The surface this binder covers is a continuous stretch of its target: the exposed side of a helix, the loop that follows, and the beginning of a β-strand. The target is the proposed lipoate regulatory protein YbeD from a Candidatus Manganitrophaceae bacterium, possibly just one domain of it, and the binder is a nanobody (VHH) of 122 residues.

Target sequence: MNLDDTDQRVLFTYPCEWTYKVIGYQESAIRQAISELVTEKSFEVSFSNKSSTKKYVSLSLDLVLENEEEREAIYMALKQHPAIKMVL

Starting nanobody: QVQLQESGGGLVQPGGSLRLSCSASGSTDGIFTMGWYRQALGKQRELVANINSNGYTTYIDSVKGRFTISRDNAKNMVYLQMNSLKPEDTAVYFCNALAPSPDNPYRYDPYWGQGTQVTVSS

Here is the predicted structure of the unmutated complex.
């Protein structure tokens, strides 16, 4: 049986620490994209992973989010950026 | 810990040119990106151009082809060459840098200059 929780949103208490995993082909391009999109608050960016094939680079973006609207806005902006292949 | 100083603003006729400069001083090791933002009277501050330490640049659509950002990493300087200026470019221009936090070198904080006025007479 497939239990689908899509009608029950996970509620987070804000402000909260949040990590996005940001994946693309070039680390420098991903870092530039983050700097364009996260302009008014402090954040950490760290190299998260190289695959054994080294086709993709994964960076972790850590920041404090003030509310769900901000979390969703940053997610969508990252997801839509040309340098970024995937956001987790 | 990072101090930014803009210069080069002023009054110019439509179609004219200005070159803005921004120097970074203080704890400048590890500056991630530098850029220019602007705020017109009654409007929110907006990105104009951004450049990272590898020279990768981004521009908003309204300035593409007219403005050029450049960076001298050895001097911690960023420049904005503004050509074909329009009345709509009138704003206070702010230099911005993303630099390591004094308390956590893995954390980046935004730093801002005081701004320089650009006025394109109409």

Nothing here comes from an assay: all structures and effects on binding are model predictions. Residues are numbered sequentially along each chain, without an antibody numbering scheme.

On the target, the helix presents Arg31, Gln32, Ser35 and Glu36, the loop runs from Val38 to Ser42, and the strand continues from Phe43 to Ser46. The nanobody meets the helix mainly with CDR1 and CDR2, the loop partly with its framework, and the strand with CDR3. Every mutation is in the nanobody. Each mutant is built on and compared with the reference, meaning the best design so far, which at first is the starting sequence.

We begin with p.Thr57Val in CDR2, which swaps a hydroxyl for a methyl on a residue that has no steady contact with the target. With this mutation, binding is predicted to hold about steady, and the reference is unchanged. Valine makes no steady contact either, so a similar shape at a site off the interface probably leaves little to notice.

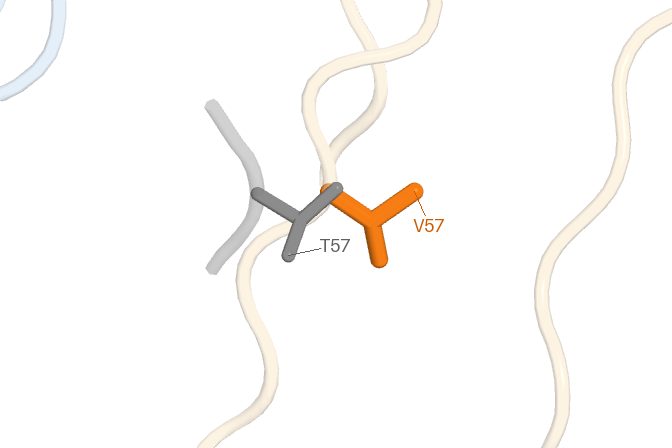
Close-up of p.Thr57Val, with the old side chain in gray and the new one in orange; target residues, blue in these views, are too distant to appear here. These views use one predicted model apiece and draw its polar contacts as dashes; only those that persist from model to model count as bonds in the text.

The mutation p.Leu98Ile alters a CDR3 residue that rests against target Ser35 and Phe43. If it is introduced, the predicted verdict is improved binding, and this mutant becomes the reference. Isoleucine keeps the same partners, and the gains appear elsewhere: nanobody Tyr37 and Trp112 hydrogen-bond to the backbone of target Glu36 and Thr39 respectively, while nanobody Asn50 settles against Glu36. Branching closer to the backbone may let this hydrophobic side chain seat the neighboring surface more snugly.

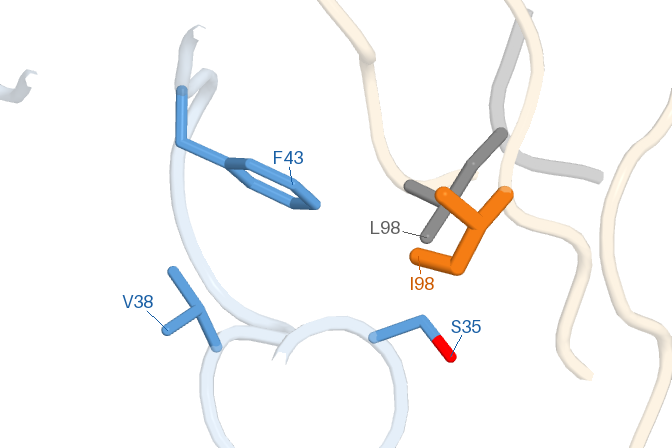
Position 98 in p.Leu98Ile, shown with target Ser35, Val38 and Phe43.

Further along CDR3, p.Arg107Ile replaces an arginine lying against target Ser42 and Glu44. This variant is predicted to engage the target far less strongly than the reference does, so Arg107 stays. The mutant has no reliable docked arrangement from which to read new contacts. A long, positive side chain plausibly suits the neighborhood of acidic Glu44 better than a short, greasy one.

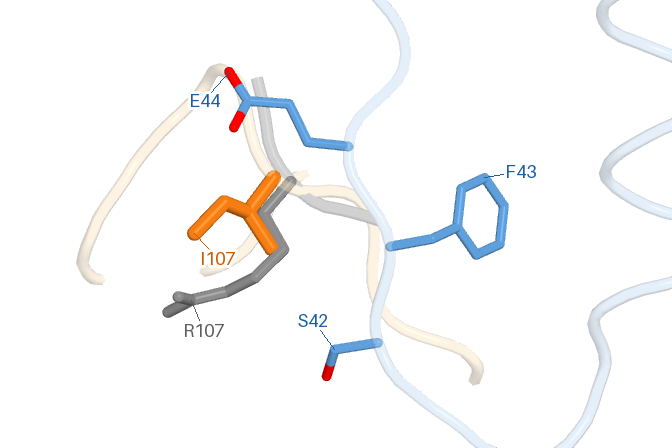
The p.Arg107Ile site beside target Ser42, Phe43 and Glu44.

In CDR2, p.Tyr56Thr exchanges an aromatic ring that leans on target Gln32 for a small polar group. With p.Tyr56Thr, predicted binding weakens sharply, and the tyrosine is retained. The model cannot place this mutant with confidence. Threonine may be too short to cover Gln32, or its branching may disturb the shape of the CDR2 turn.

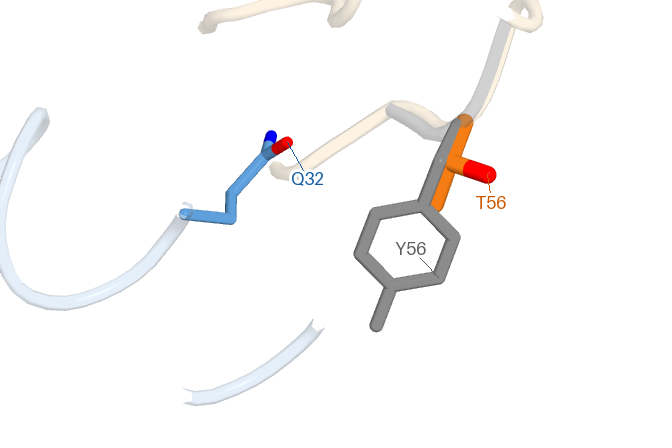
The p.Tyr56Thr variant laid onto the reference pose, with target Gln32.

The next mutant combines p.Asn50Tyr and p.Arg107Gln. Nanobody Asn50 touches and hydrogen-bonds to target Glu36, while Arg107 lies along target Ser42 and Glu44. If both are introduced, the computed verdict is severe impairment, and neither is kept. No dependable pose emerges. Tyrosine could crowd the helix and glutamine gives up a positive charge near Glu44, but the pair does not tell us how to divide the blame.

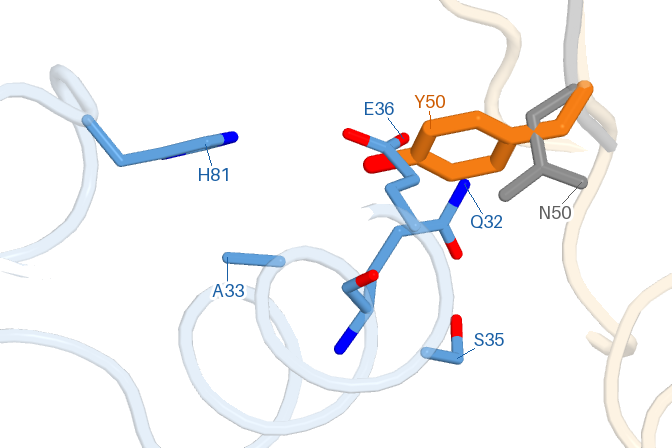
The p.Asn50Tyr side chain laid onto the reference pose, near target Gln32, Ala33, Ser35, Glu36 and His81.

With p.Asn52Gln we lengthen, by one methylene, a CDR2 amide that contacts and hydrogen-bonds to target Gln32. The variant is expected to engage the target less strongly than the reference, and it is set aside. Glutamine still bonds to Gln32 and also reaches the backbone of target Ser28, and nanobody Thr58 gains a bond to Gln32. However, nanobody Phe32 loses its packing against target Gln32 and Ser35, and Thr58 loses its packing against Glu36. The longer side chain seems to shift the fit along the helix, a reminder that extra hydrogen bonds need not add up to a better interface.

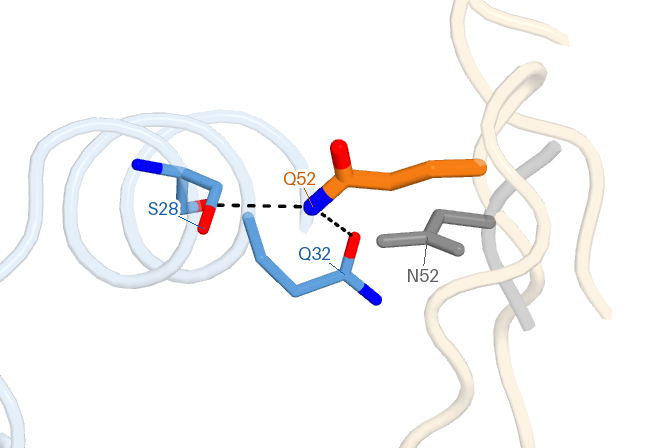
A view of p.Asn52Gln with target Ser28 and Gln32.

Two CDR2 mutations arrive together in p.Asn50Ser and p.Asn54Asp. Asn50 sits against target Glu36 and hydrogen-bonds to it, whereas Asn54 has no stable partner on the target. With this pair, binding is predicted to improve, and both enter the reference. Ser50 preserves the interactions with Glu36 and adds a hydrogen bond to target Gln32, suggesting that a compact hydroxyl fits well between them. Asp54 remains out of steady contact. Serine offers the more visible explanation, but this mutant alone cannot assign the credit.

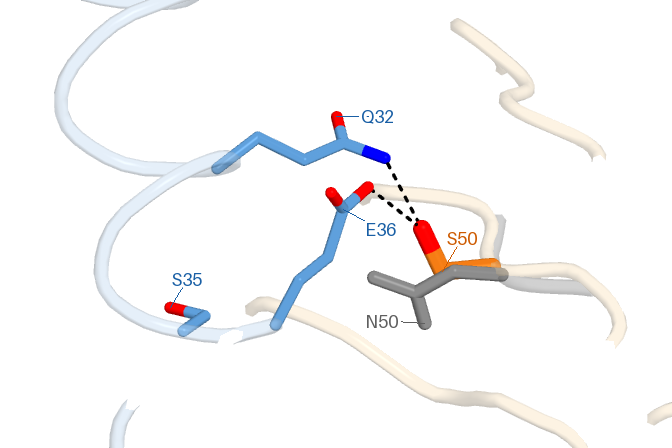
Close-up of p.Asn50Ser with target Gln32, Ser35 and Glu36.

Back in CDR3, p.Pro110Leu changes a proline nestled against target Thr39, Glu40 and Lys41. If leucine is introduced, the modelled verdict is a large loss of binding, so the proline remains. The complex no longer has a convincing pose. Proline both restrains the backbone and offers a compact surface to the target loop, and the larger, more flexible leucine may do neither job.

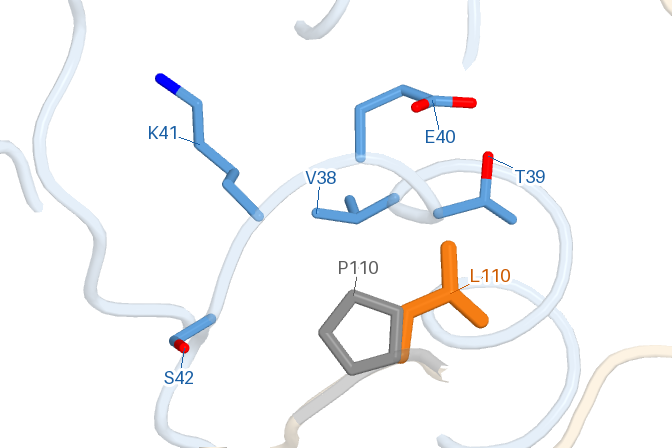
The p.Pro110Leu variant laid onto the reference pose, alongside the target loop from Val38 to Ser42.

In CDR1, p.Phe32Asn removes a ring that lies across target Arg31, Gln32 and Ser35. This variant is predicted to engage the target more strongly than the reference, and takes its place. Nanobody Asn32 makes no steady contact, and nanobody Thr58 stops packing against target Glu36, so the contacts do not explain the gain. One possibility is that a bulky hydrophobic ring is an awkward neighbor for this polar patch of helix.

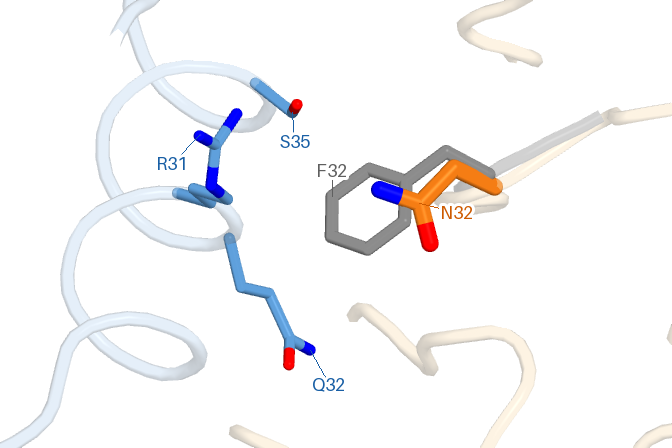
The p.Phe32Asn site with target Arg31, Gln32 and Ser35.

The mutation p.Ser50Asp puts a carboxylate in place of the nanobody hydroxyl that bonds to target Gln32 and Glu36. With it, predicted binding weakens greatly, and Ser50 is kept. No trustworthy pose is found. Aspartate is larger than serine, normally cannot donate a hydrogen bond, and would bring negative charge up against Glu36, any of which could account for the result.

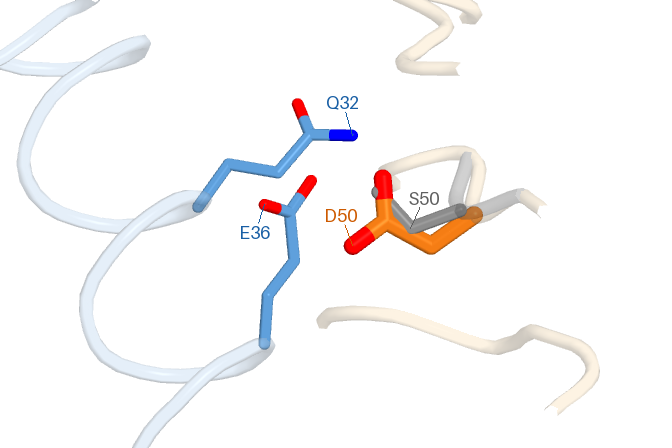
The p.Ser50Asp variant laid onto the reference pose, next to target Gln32 and Glu36.

At the same site, p.Ser50Asn restores the original amide in place of the serine linking target Gln32 and Glu36. If it is introduced, the predicted verdict is strong impairment, and the reference stands. Asn50 still touches Glu36 but makes neither hydrogen bond. Nanobody Asn52 also loses its packing against Gln32, the backbone bond between nanobody Tyr56 and Gln32 disappears, and Ile98 comes away from target Ser35. Since even a neutral replacement fares poorly, size probably matters here as well as charge. This reversal isolates a contribution from Ser50, at least in the present background.

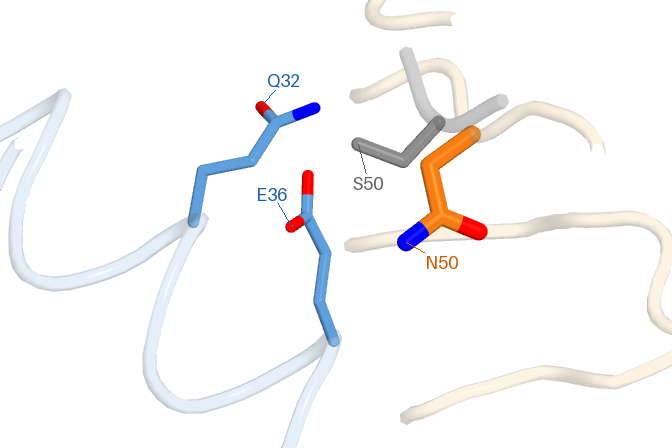
A view of p.Ser50Asn with target Gln32 and Glu36.

Another return to the starting sequence, p.Asp54Asn, neutralizes a CDR2 residue with no steady target contact. The variant is computed to engage the target much less strongly than the reference, so Asp54 stays. Asn54 is likewise out of contact, yet the interface rearranges. Nanobody Asn32 now touches target Ser35, and Thr33 trades packing on Ser35 for a bond to its backbone. Nanobody Tyr37 moves its hydrogen bond from the Glu36 backbone to Thr39, and Leu47 leaves Glu36. Aspartate may act indirectly, through loop shape or overall charge, though these contacts cannot settle the cause.

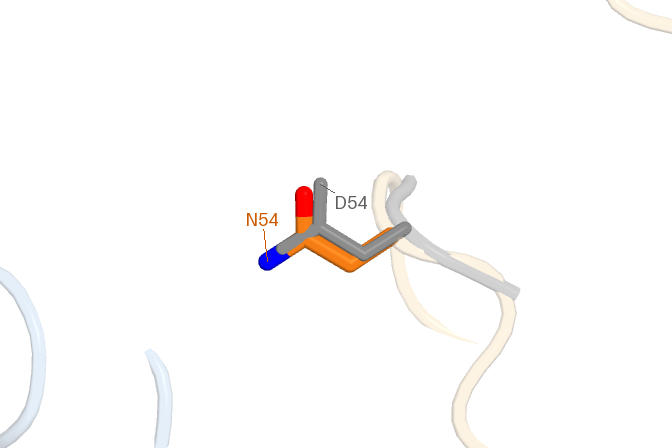
Close-up of p.Asp54Asn with the old binder laid onto the new pose and no target residue near enough to draw.

In CDR3, p.Asn104His replaces an amide that hydrogen-bonds to target Glu44. With histidine, binding is predicted to stay about the same, and the reference keeps Asn104. His104 maintains the bond and adds some packing against Glu44. Either side chain can donate a hydrogen bond to a carboxylate, which may be all this position needs.

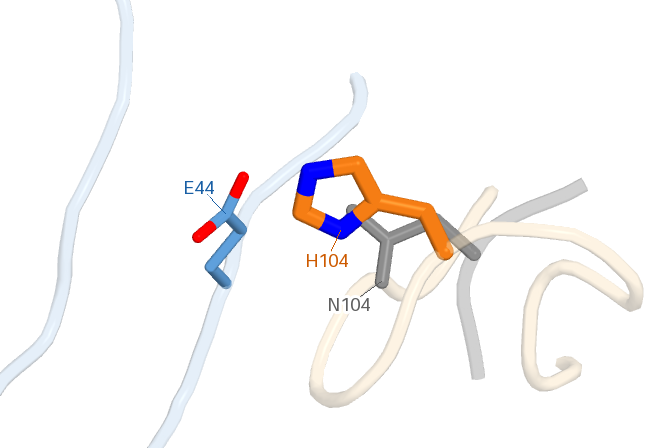
The p.Asn104His site with target Glu44.

The pair p.Asn104Pro and p.Asp109Tyr alters two CDR3 residues that hydrogen-bond to the target, at Glu44 and Ser42 respectively. If both are introduced, the expected verdict is a steep decline in binding, and the pair is dropped. The model finds no pose it can support. Proline cannot donate a hydrogen bond and constrains the loop, while tyrosine puts a large ring where a small carboxylate sat. Either or both could be responsible.

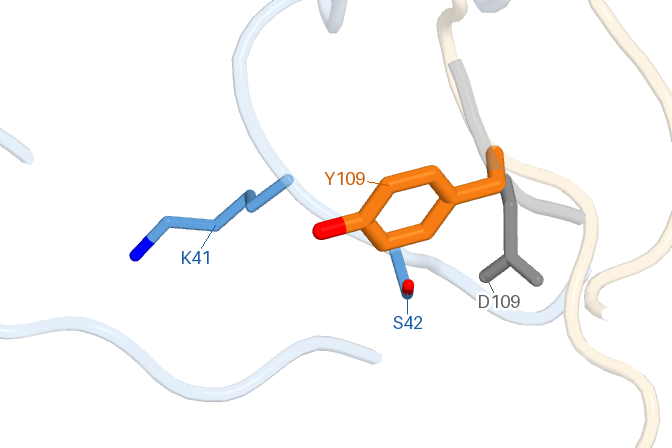
The p.Asp109Tyr side chain laid onto the reference pose, near target Lys41 and Ser42.

The mutation p.Pro100Ile changes a CDR3 proline that has no lasting contact with the target. This variant is predicted to engage the target more strongly than the reference, and it is carried forward. Ile100 makes no steady contact itself, but nanobody Tyr108 gains a hydrogen bond to target Arg31 and packs against target Val45. In exchange, nanobody Arg107 loses a salt bridge to Glu44, and Pro110 no longer touches Glu40. Releasing the proline's constraint may let CDR3 settle differently along the strand.

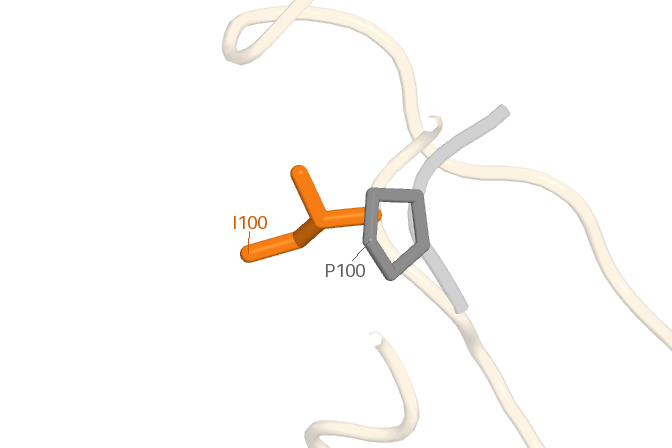
Close-up of p.Pro100Ile, with no target residue close enough to be shown.

In CDR2, p.Asn52Leu offers a hydrocarbon of similar size to the amide that touches and bonds to target Gln32. With leucine, predicted binding falls steeply, and Asn52 is retained. Leu52 still contacts Gln32 but cannot hydrogen-bond through its side chain. Nanobody Tyr56 now packs against Gln32 while losing its backbone bond there, and Ser50 loses packing against Glu36. Taken with the glutamine mutant, this suggests that position 52 needs to be both polar and short.

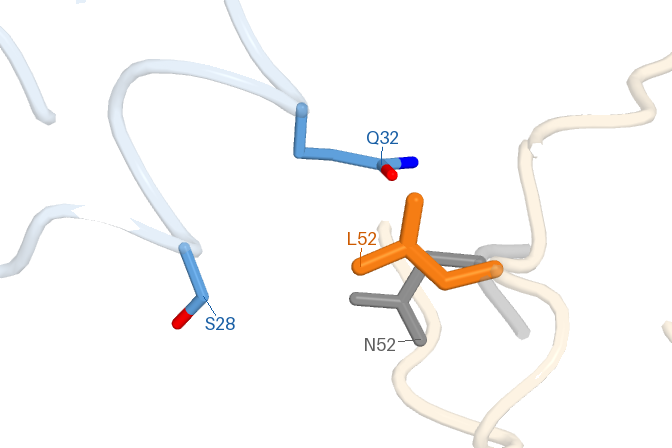
Position 52 in p.Asn52Leu, with target Ser28 and Gln32.

Nearby, p.Thr58Ile removes the nanobody hydroxyl that hydrogen-bonds to target Glu36. If it is introduced, the predicted verdict is major impairment, so threonine stays. Ile58 rests against both Gln32 and Glu36, without the bond. Covering a carboxylate with hydrocarbon while taking away one of its donors is probably a poor trade.

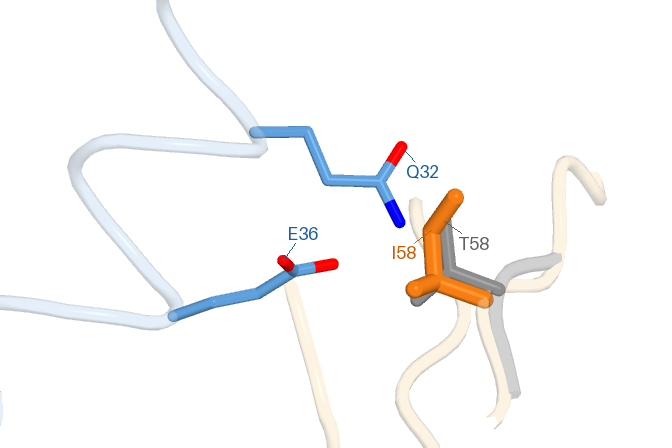
The p.Thr58Ile site with target Gln32 and Glu36.

The combination of p.Ser50Asn and p.Ile98Leu restores two starting residues. Ser50 bonds to target Gln32 and Glu36, and Ile98 lies against target Ser35 and Phe43. The double variant is predicted to engage the target far less strongly than the reference, and is not adopted. Leu98 keeps the same partners, but Asn50 only grazes Gln32, Ser35 and Glu36. Nanobody Asn52 and Tyr56 lose their bonds to Gln32, and Thr33 leaves Ser35. Because p.Ser50Asn is very damaging alone in an earlier background, it may be enough to explain this, and the share due to leucine is unknown.

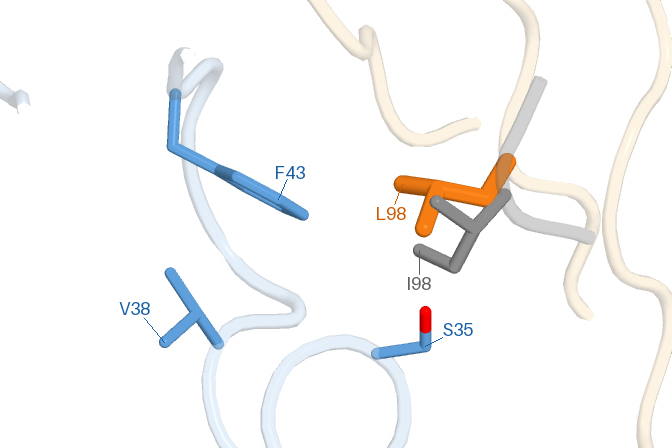
Close-up of p.Ile98Leu with target Ser35, Val38 and Phe43.

The best design overall carries p.Phe32Asn, p.Asn50Ser, p.Asn54Asp, p.Leu98Ile and p.Pro100Ile. It is predicted to bind far better than the starting nanobody, with a confidently modelled interface.

Final nanobody: QVQLQESGGGLVQPGGSLRLSCSASGSTDGINTMGWYRQALGKQRELVASINSDGYTTYIDSVKGRFTISRDNAKNMVYLQMNSLKPEDTAVYFCNAIAISPDNPYRYDPYWGQGTQVTVSS

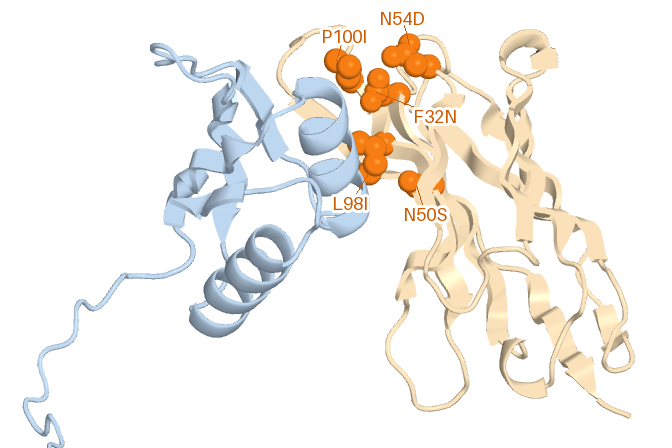
The whole final complex, with the target in pale blue, the binder in pale orange and the side chains that differ from the start as orange spheres.

On the target's helix, the predictions favor small polar side chains around Gln32 and Glu36, supplied by nanobody Ser50, Asn52 and Thr58. Larger or acidic residues at 50, a longer or nonpolar one at 52 and a hydrophobic one at 58 are best avoided. Nanobody Tyr56 is preferred to threonine, and isoleucine is the favored hydrophobic partner for target Ser35 and Phe43 at position 98.

Along the target's loop and strand, the predictions favor keeping nanobody Pro110 against Thr39 and Lys41, a hydrogen-bond donor at 104 for Glu44, and Arg107, although its steady contacts are gone in the final model. Nanobody Asp109 bonds to Ser42, but is never varied alone. Untested supports include the backbone pairing of nanobody Tyr106 and Tyr108 with target Val45 and Phe43, the salt bridge from nanobody Arg45 to Glu40, and the bonds from Tyr37 and Trp112 to the target backbone. Finally, the predictions favor Asn32, Asp54 and Ile100 in the nanobody even though none steadily touches the target, probably because they help position the residues that do.